The starting design was a 118-residue nanobody (VHH), modelled against a patch of helices and loops on a phosphoribosyltransferase domain-containing protein from Prevotellaceae. All structures and binding effects here were inferred by computation, not observed.

Target sequence: MKVMAEYTTIITNWKHLKNGLPYKWIVDYASYNAYGNFKLSAEDWEKRDYIVNFKGNSELTTEIDHQQALKKAISDITTLIKETFSDAANQLTLVCIPASTRANTKRRFEEFSKEVCEKTGMANAYPLISWTTKTNPDDGEEEDEYAFDFEAIKGKDILLFDDIIASGSSVCKFADKLKEEGANVIAAIALGKKL

Starting binder: QLQLVESGGGLVQAGGSLRLSCTASGSYLLMGWFRQGPGKEREFVASIVRKDGVTYYADSVKGRFTISRDNAKNTLYLQMNSLKSEDTAVYYCAALSYGSGGGLEEHWGKGTRVTVSS

The predicted pose of the binder on its target:
Amino acid sequence: MKVMAEYTTIITNWKHLKNGLPYKWIVDYASYNAYGNFKLSAEDWEKRDYIVNFKGNSELTTEIDHQQALKKAISDITTLIKETFSDAANQLTLVCIPASTRANTKRRFEEFSKEVCEKTGMANAYPLISWTTKTNPDDGEEEDEYAFDFEAIKGKDILLFDDIIASGSSVCKFADKLKEEGANVIAAIALGKKL
Amino acid sequence: QLQLVESGGGLVQAGGSLRLSCTASGSYLLMGWFRQGPGKEREFVASIVRKDGVTYYADSVKGRFTISRDNAKNTLYLQMNSLKSEDTAVYYCAALSYGSGGGLEEHWGKGTRVTVSS
Repeated sequence: MKVMAEYTTIITNWKHLKNGLPYKWIVDYASYNAYGNFKLSAEDWEKRDYIVNFKGNSELTTEIDHQQALKKAISDITTLIKETFSDAANQLTLVCIPASTRANTKRRFEEFSKEVCEKTGMANAYPLISWTTKTNPDDGEEEDEYAFDFEAIKGKDILLFDDIIASGSSVCKFADKLKEEGANVIAAIALGKKL
Repeated sequence: QLQLVESGGGLVQAGGSLRLSCTASGSYLLMGWFRQGPGKEREFVASIVRKDGVTYYADSVKGRFTISRDNAKNTLYLQMNSLKSEDTAVYYCAALSYGSGGGLEEHWGKGTRVTVSS
């Protein structure tokens, strides 16, 4: 038992996912059924737009909108990492959880991970993701598949990133897979948390 | 002032289908449908967020109603399938938009009547 006790003293007052993983986020993403969405404030809508613009695949998100959200996300997440870990950040590896497609993963995480890692001293796991595109025989649609070089993260201390956490089940599943492959998953951070 | 004009209401037999339309005269954040049945309060039916297309449904209509939009025409649709007598109501289009002062404003259409006969 080694660096896990050290990170426990660094990470304080964070919420925990079902698998016990500490996590933190930048903005609340309000989403309600019924009349509740009609009662959201202008600020609530700005927080939603921040997430949507960061994702960058909405038909109503311009490239300028996406780049502004991306720059803000780099700043916000870099600040969170530095405030939490300080110099210890250079011992961590940043793993951004891939989106469902190569294009969305690149749009969201390529520049983001590069800039955050440069500013924090973290190792960058983005290059460990590789892609293939296959035609689905059931419907003829093209489907991206990714592979992750789990051997390269064995023994590493991992900070996970995802754009939004809803129930947390996908983050938990990915974290559990990394642990099975021999990584030490320290925490997860996200741009938004769906309420 | 954002204007909302509904159309598509009418008389339909139980089990049938009907499609409502609502055209907005300007930009919006959120559009949706509410309904008011005889002697009842107005209730939420479905909504869609303009920017990301995320949809929301009342439990009573899930699986039967589909909300959609055509951004080029600034038009909201409600496809109503497997209609029941309890779906009889005046259906109102509603929108949320930014006002001139930076706050949010609700806008409502005049409504379109849907009658489901047994």

Residues were numbered sequentially along each chain, not by an antibody scheme. Binder L29, L30, F34, V49, A94 and L96 formed a hydrophobic surface around target F38 and W45. On one side, binder residues 50 to 52 met target R48, V52 and the loop from S58 to T61. On the other, binder Y98 and L104 lay against target A42. Each candidate was built from, and compared with, the best design so far, called the parent sequence.

The first candidate combined K51L and Y98F. K51 had touched target V52 and T61, hydrogen-bonded to N53 and formed a salt bridge with D65, while Y98 had rested on target A42. Introduced into this binder, the pair was a predicted improvement for binding. L51 kept a backbone hydrogen bond to target S58 and lay against D49, V52 and L60, and F98 added target W45 and E46. Extra nonpolar contact may have outweighed the lost polar bonds, though neither mutation could be credited alone. Both were carried forward.

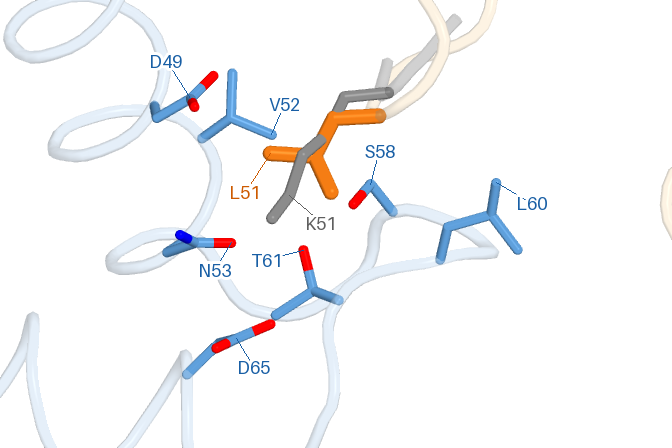
K51L with the old side chain gray, the new one orange and target residues blue, including V52, N53, L60 and D65. The close-ups each come from a single predicted structure, whose polar contacts are dashed; the description keeps to bonds found in a majority of the models.

G102L replaced a glycine that only grazed target A42. Put simply, it made the binder stick less tightly in the prediction. The leucine gained no real contact, so the cost may have come from losing glycine's backbone freedom in this loop.

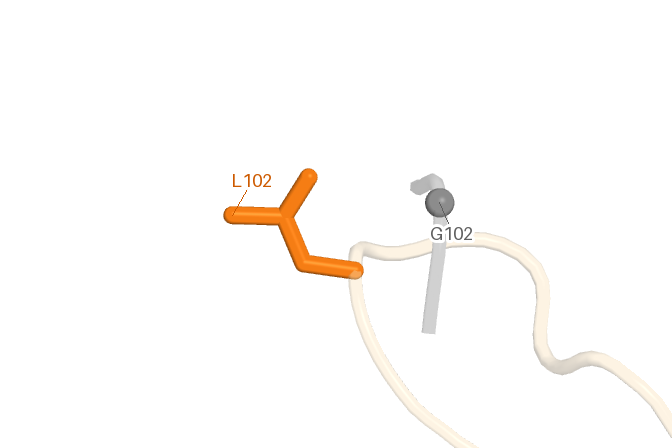
G102L, with no target residue near enough to be drawn.

Next came L51Q with Y56L. L51 had lain against target D49, V52 and L60, and Y56 had touched target N33 and hydrogen-bonded to N37. This variant was predicted to bind far worse. Q51 gained hydrogen bonds to target N53 and T61 but lost D49, while L56 met target Y32 and N37 without a hydrogen bond. The new bonds may not have repaid the cost of taking glutamine out of water, but this candidate did not separate the two mutations.

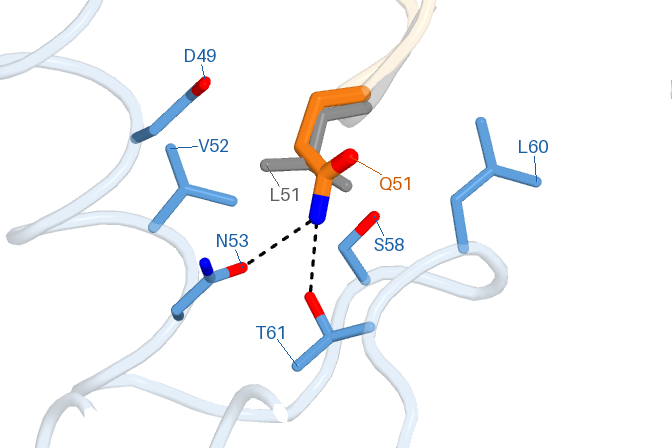
L51Q among target D49, V52, N53, L60 and T61.

F98M removed a ring that touched target A42, W45 and E46. In terms of expected binding, it left the binder on par with the parent sequence, and was not kept. M98 reached only target A42, while binder L96 regained a contact with target W45. The ring's extra contacts seemed dispensable.

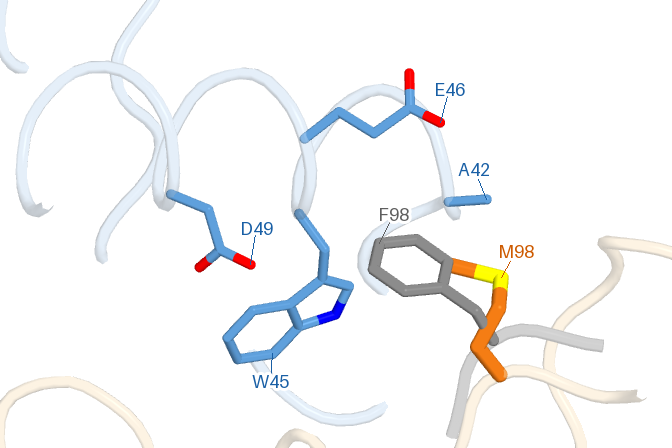
F98M beside target A42, W45 and E46.

D52Y and A94F were tried together. D52 had formed a salt bridge with target R48 and touched V52, and A94 had just brushed target F38. Introducing them was a large setback for predicted binding. No reliable pose emerged, so there were no new contacts to read. Either ring might have crowded its surroundings.

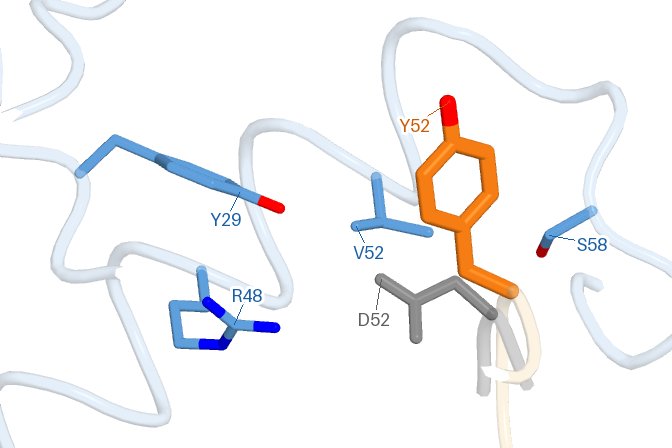
D52Y laid onto the parent sequence's pose, near target Y29, R48, V52 and S58.

L51F enlarged the leucine lying against target D49, V52 and L60. The binder was predicted to stick far less tightly. It could not be placed with confidence, suggesting that a rigid ring did not fit where a branched side chain did, although both were hydrophobic.

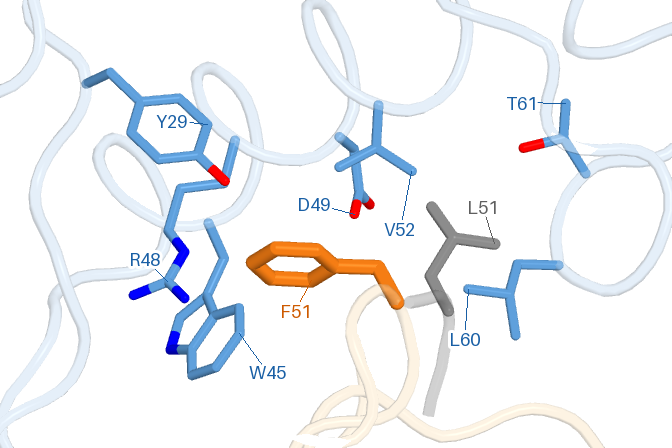
L51F with surrounding target residues, including W45, D49, V52 and L60.

L29Y and L96W put aromatics in place of leucines touching target W45 and F38, respectively. This variant bound worse by computation. Each ring kept the same partner, but binder L104 lost target S41 and A42, and binder F98 lost target E46. The added bulk may have eased that binder loop away from the surface.

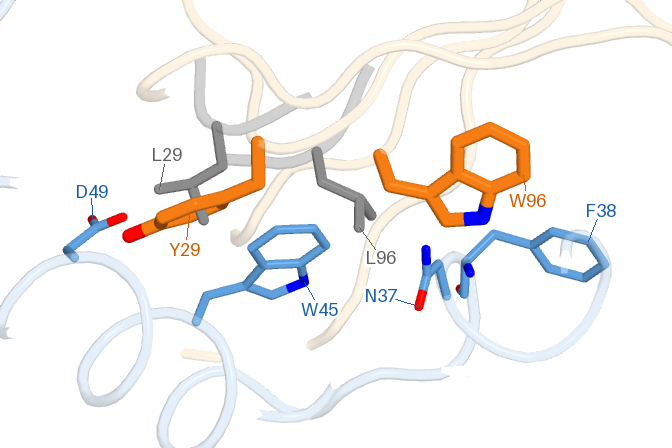
L96W and L29Y near target N37, F38 and W45.

S47Y and L104Q changed a serine at the fringe of target F38 and a leucine covering target S41, A42 and W45. For modelled binding, the result was far inferior to the parent sequence. Without a dependable pose, crowding at binder position 47 and lost nonpolar contact at 104 both remained possible causes.

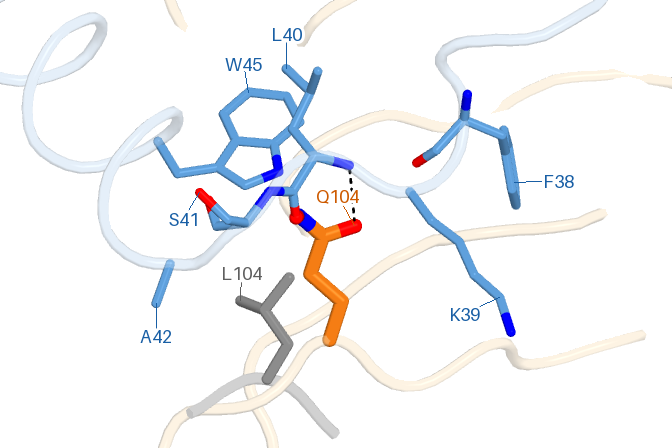
L104Q near target F38, S41, A42 and W45.

R50Y was paired with the reversion F98Y. R50 had leaned on target L60, and F98 on target A42, W45 and E46. Together they were a neutral change for predicted binding, and the parent sequence stayed. Y50 still met target L60, Y98 kept only target A42, and binder N71 lost its hydrogen bond to target E59. The positive charge at binder position 50 appeared unnecessary in this combination.

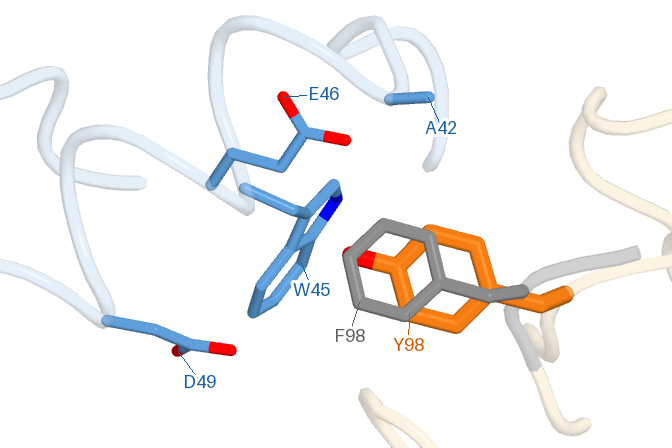
F98Y beside target A42, W45 and E46.

L51H again replaced the leucine against target D49, V52 and L60. Put simply, the binder was expected to stick far less tightly. As with phenylalanine, no trustworthy pose was found. A polar ring and a nonpolar ring had now fared alike, which suggested that shape mattered here.

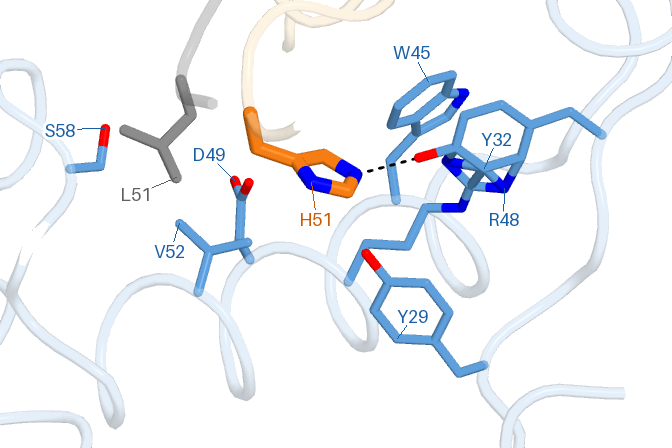
L51H with target residues including W45, R48, D49 and V52.

D52E lengthened the acid that paired with target R48 and touched V52. This variant was computed to bind about the same and was set aside. E52 kept both contacts and added a hydrogen bond to target Y29, a gain perhaps offset by the cost of ordering a longer side chain.

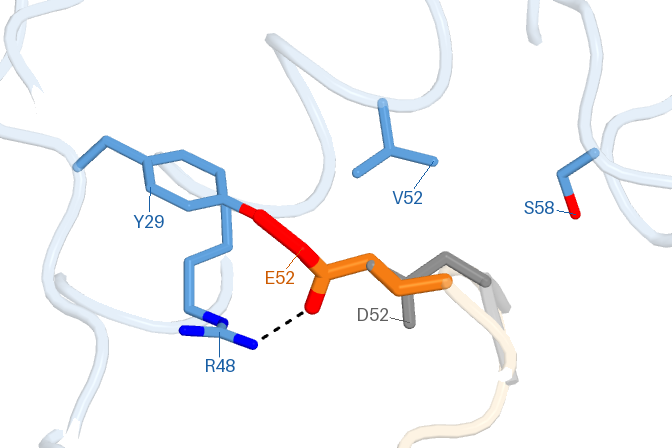
D52E near target Y29, R48 and V52.

Y56L was then tried alone, removing the tyrosine that touched target N33 and hydrogen-bonded to N37. In predicted binding it was level with the parent sequence, which was retained. L56 shifted to target Y32, as did new contacts from binder V49 and V54, possibly compensating. This pointed to L51Q as the likely source of the earlier pair's large loss.

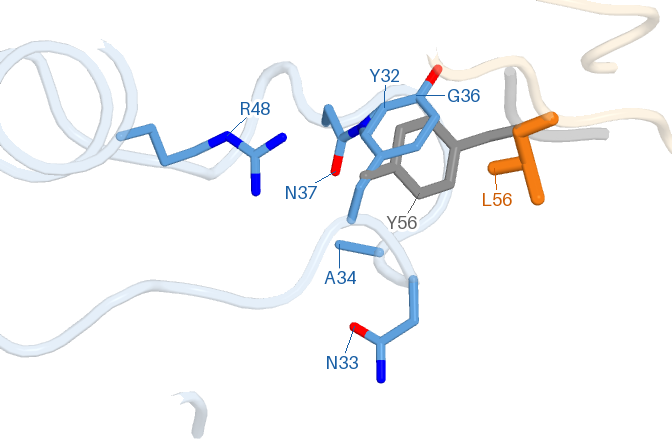
Y56L near target Y32, N33 and N37.

F98H put a smaller, polar ring where phenylalanine had touched target A42, W45 and E46. Introduced into this binder, it improved predicted binding and joined the parent sequence. H98 held no lasting target contact. Binder L96 gained target W45 and binder Y56 gained target Y32, while binder D52 lost its salt bridge to target R48 and binder L104 lost target W45. These exchanges did not clearly explain the gain.

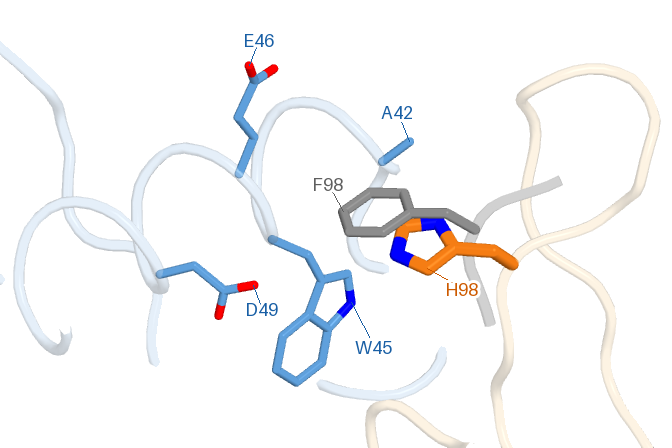
F98H with target A42, W45, E46 and D49.

A94V and L104K altered an alanine now resting on target F38 and a leucine on target S41 and A42. The pair made the modelled binder stick less tightly. V94 still touched target F38, while K104 left target A42, lay along L40 and S41, and hydrogen-bonded to the F38 backbone. Extra bulk at binder position 94 or a partly buried charge at 104 may have cost more than the new contacts returned.

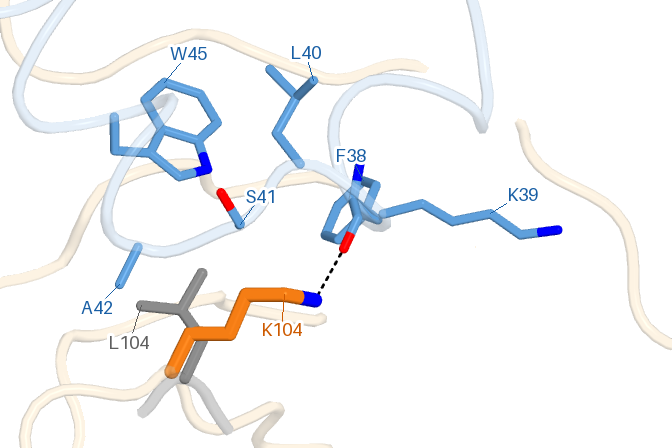
L104K near target F38, L40, S41 and A42.

L29I and L104T placed beta-branched side chains where one leucine had touched target W45 and the other S41 and A42. This variant was predicted to bind better, and both mutations were carried forward. I29 kept target W45, and T104 kept only target A42. No added contact explained the result. Branching near the backbone might have steadied either loop, but the mutations were not tested separately.

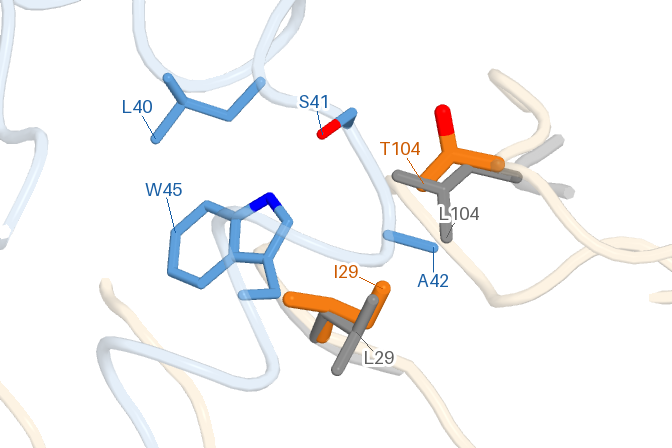
L104T and L29I near target S41, A42 and W45.

G103P stiffened a loop position that scarcely reached target A42. In terms of computed binding, it matched the parent sequence and was not adopted. P103 made no persistent target contact, so the loop seemed to tolerate the restraint without profiting from it.

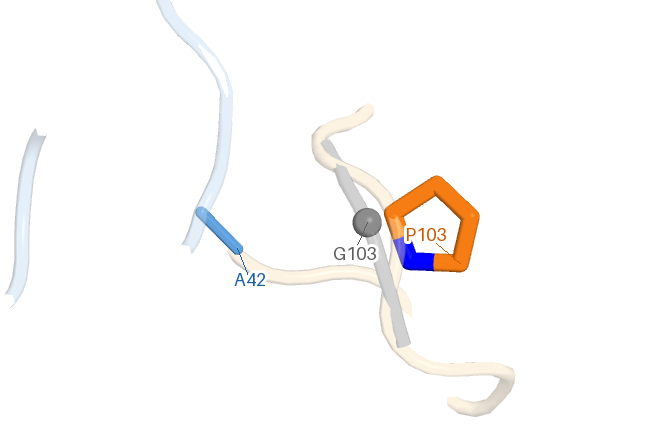
G103P near target A42.

L30I and V49F changed two central residues: L30 had touched target N37, F38 and W45, and V49 had also met target W45. Together they were a large predicted setback for binding. The binder had no well-defined placement, perhaps because the packing around target W45 could not accept the shifted branch, the larger ring or both.

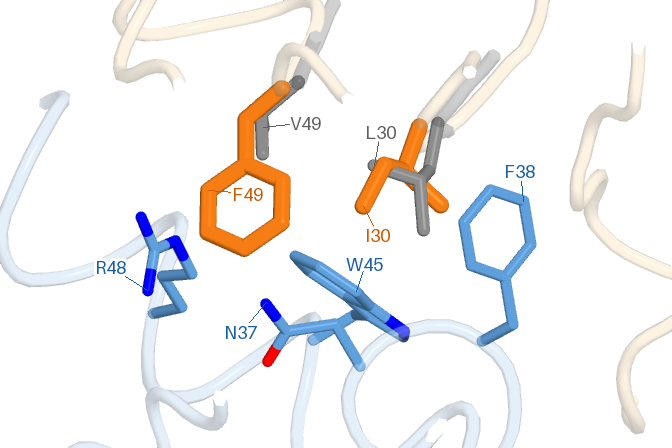
L30I and V49F near target N37, F38, W45 and R48.

L30N and A95W replaced that same leucine on target N37, F38 and W45, and an alanine in marginal contact with F38. Put simply, the binder was predicted to stick far less tightly. N30 kept both aromatic partners but lost target N37, W95 still only skimmed target F38, and binder Y56 lost its hydrogen bond to target S31. An amide probably suited this nonpolar patch poorly, and the tryptophan may have strained the nanobody itself.

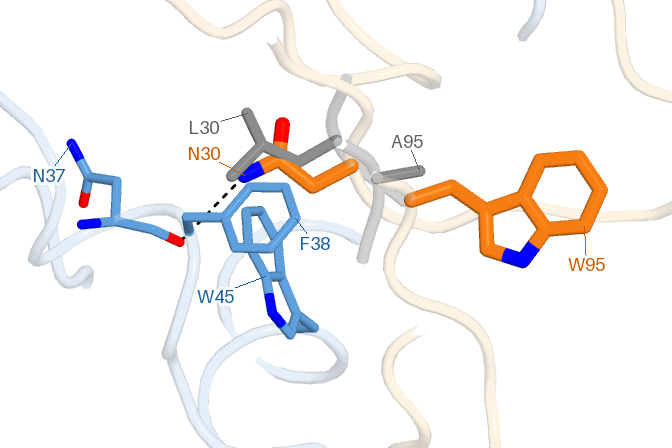
L30N and A95W near target N37, F38 and W45.

The best design overall carried L29I, K51L, Y98H and L104T. It had a confidently modelled interface and was predicted to bind far better than the starting design.

Final binder: QLQLVESGGGLVQAGGSLRLSCTASGSYILMGWFRQGPGKEREFVASIVRLDGVTYYADSVKGRFTISRDNAKNTLYLQMNSLKSEDTAVYYCAALSHGSGGGTEEHWGKGTRVTVSS

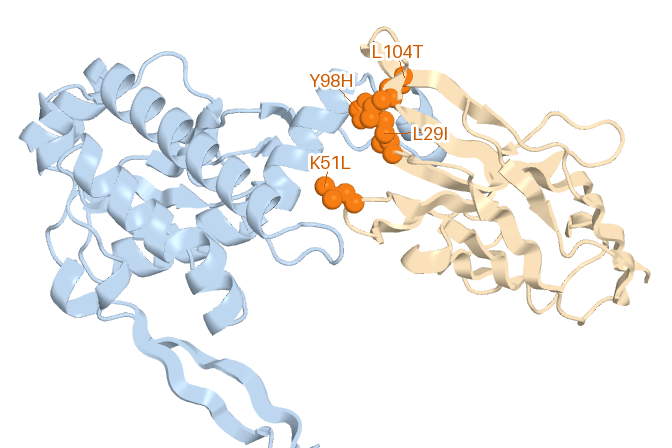
The final complex, with the target pale blue, the binder pale orange and side chains that differ from the start as orange spheres.

The predictions favored a close hydrophobic fit around target F38 and W45, supplied by binder I29, L30, F34, V49, A94 and L96. Every candidate that added an aromatic ring in or beside this patch fared worse, although each carried two mutations. The clearest single preference was for leucine at binder position 51, against target D49, V52 and L60. Phenylalanine and histidine were residues to avoid there, and probably glutamine too.

Elsewhere the predictions allowed more variety: either acid at binder position 52, and tyrosine or leucine at 56. Near target A42 they favored a binder with histidine at 98, glycine over leucine at 102, and threonine at 104 together with isoleucine at 29. Longer polar residues at 104 appeared only in pairs that fared worse. Overall, the predictions rewarded modest side chains that fitted the surface, while added bulk and extra hydrogen bonds were poor guides to improvement.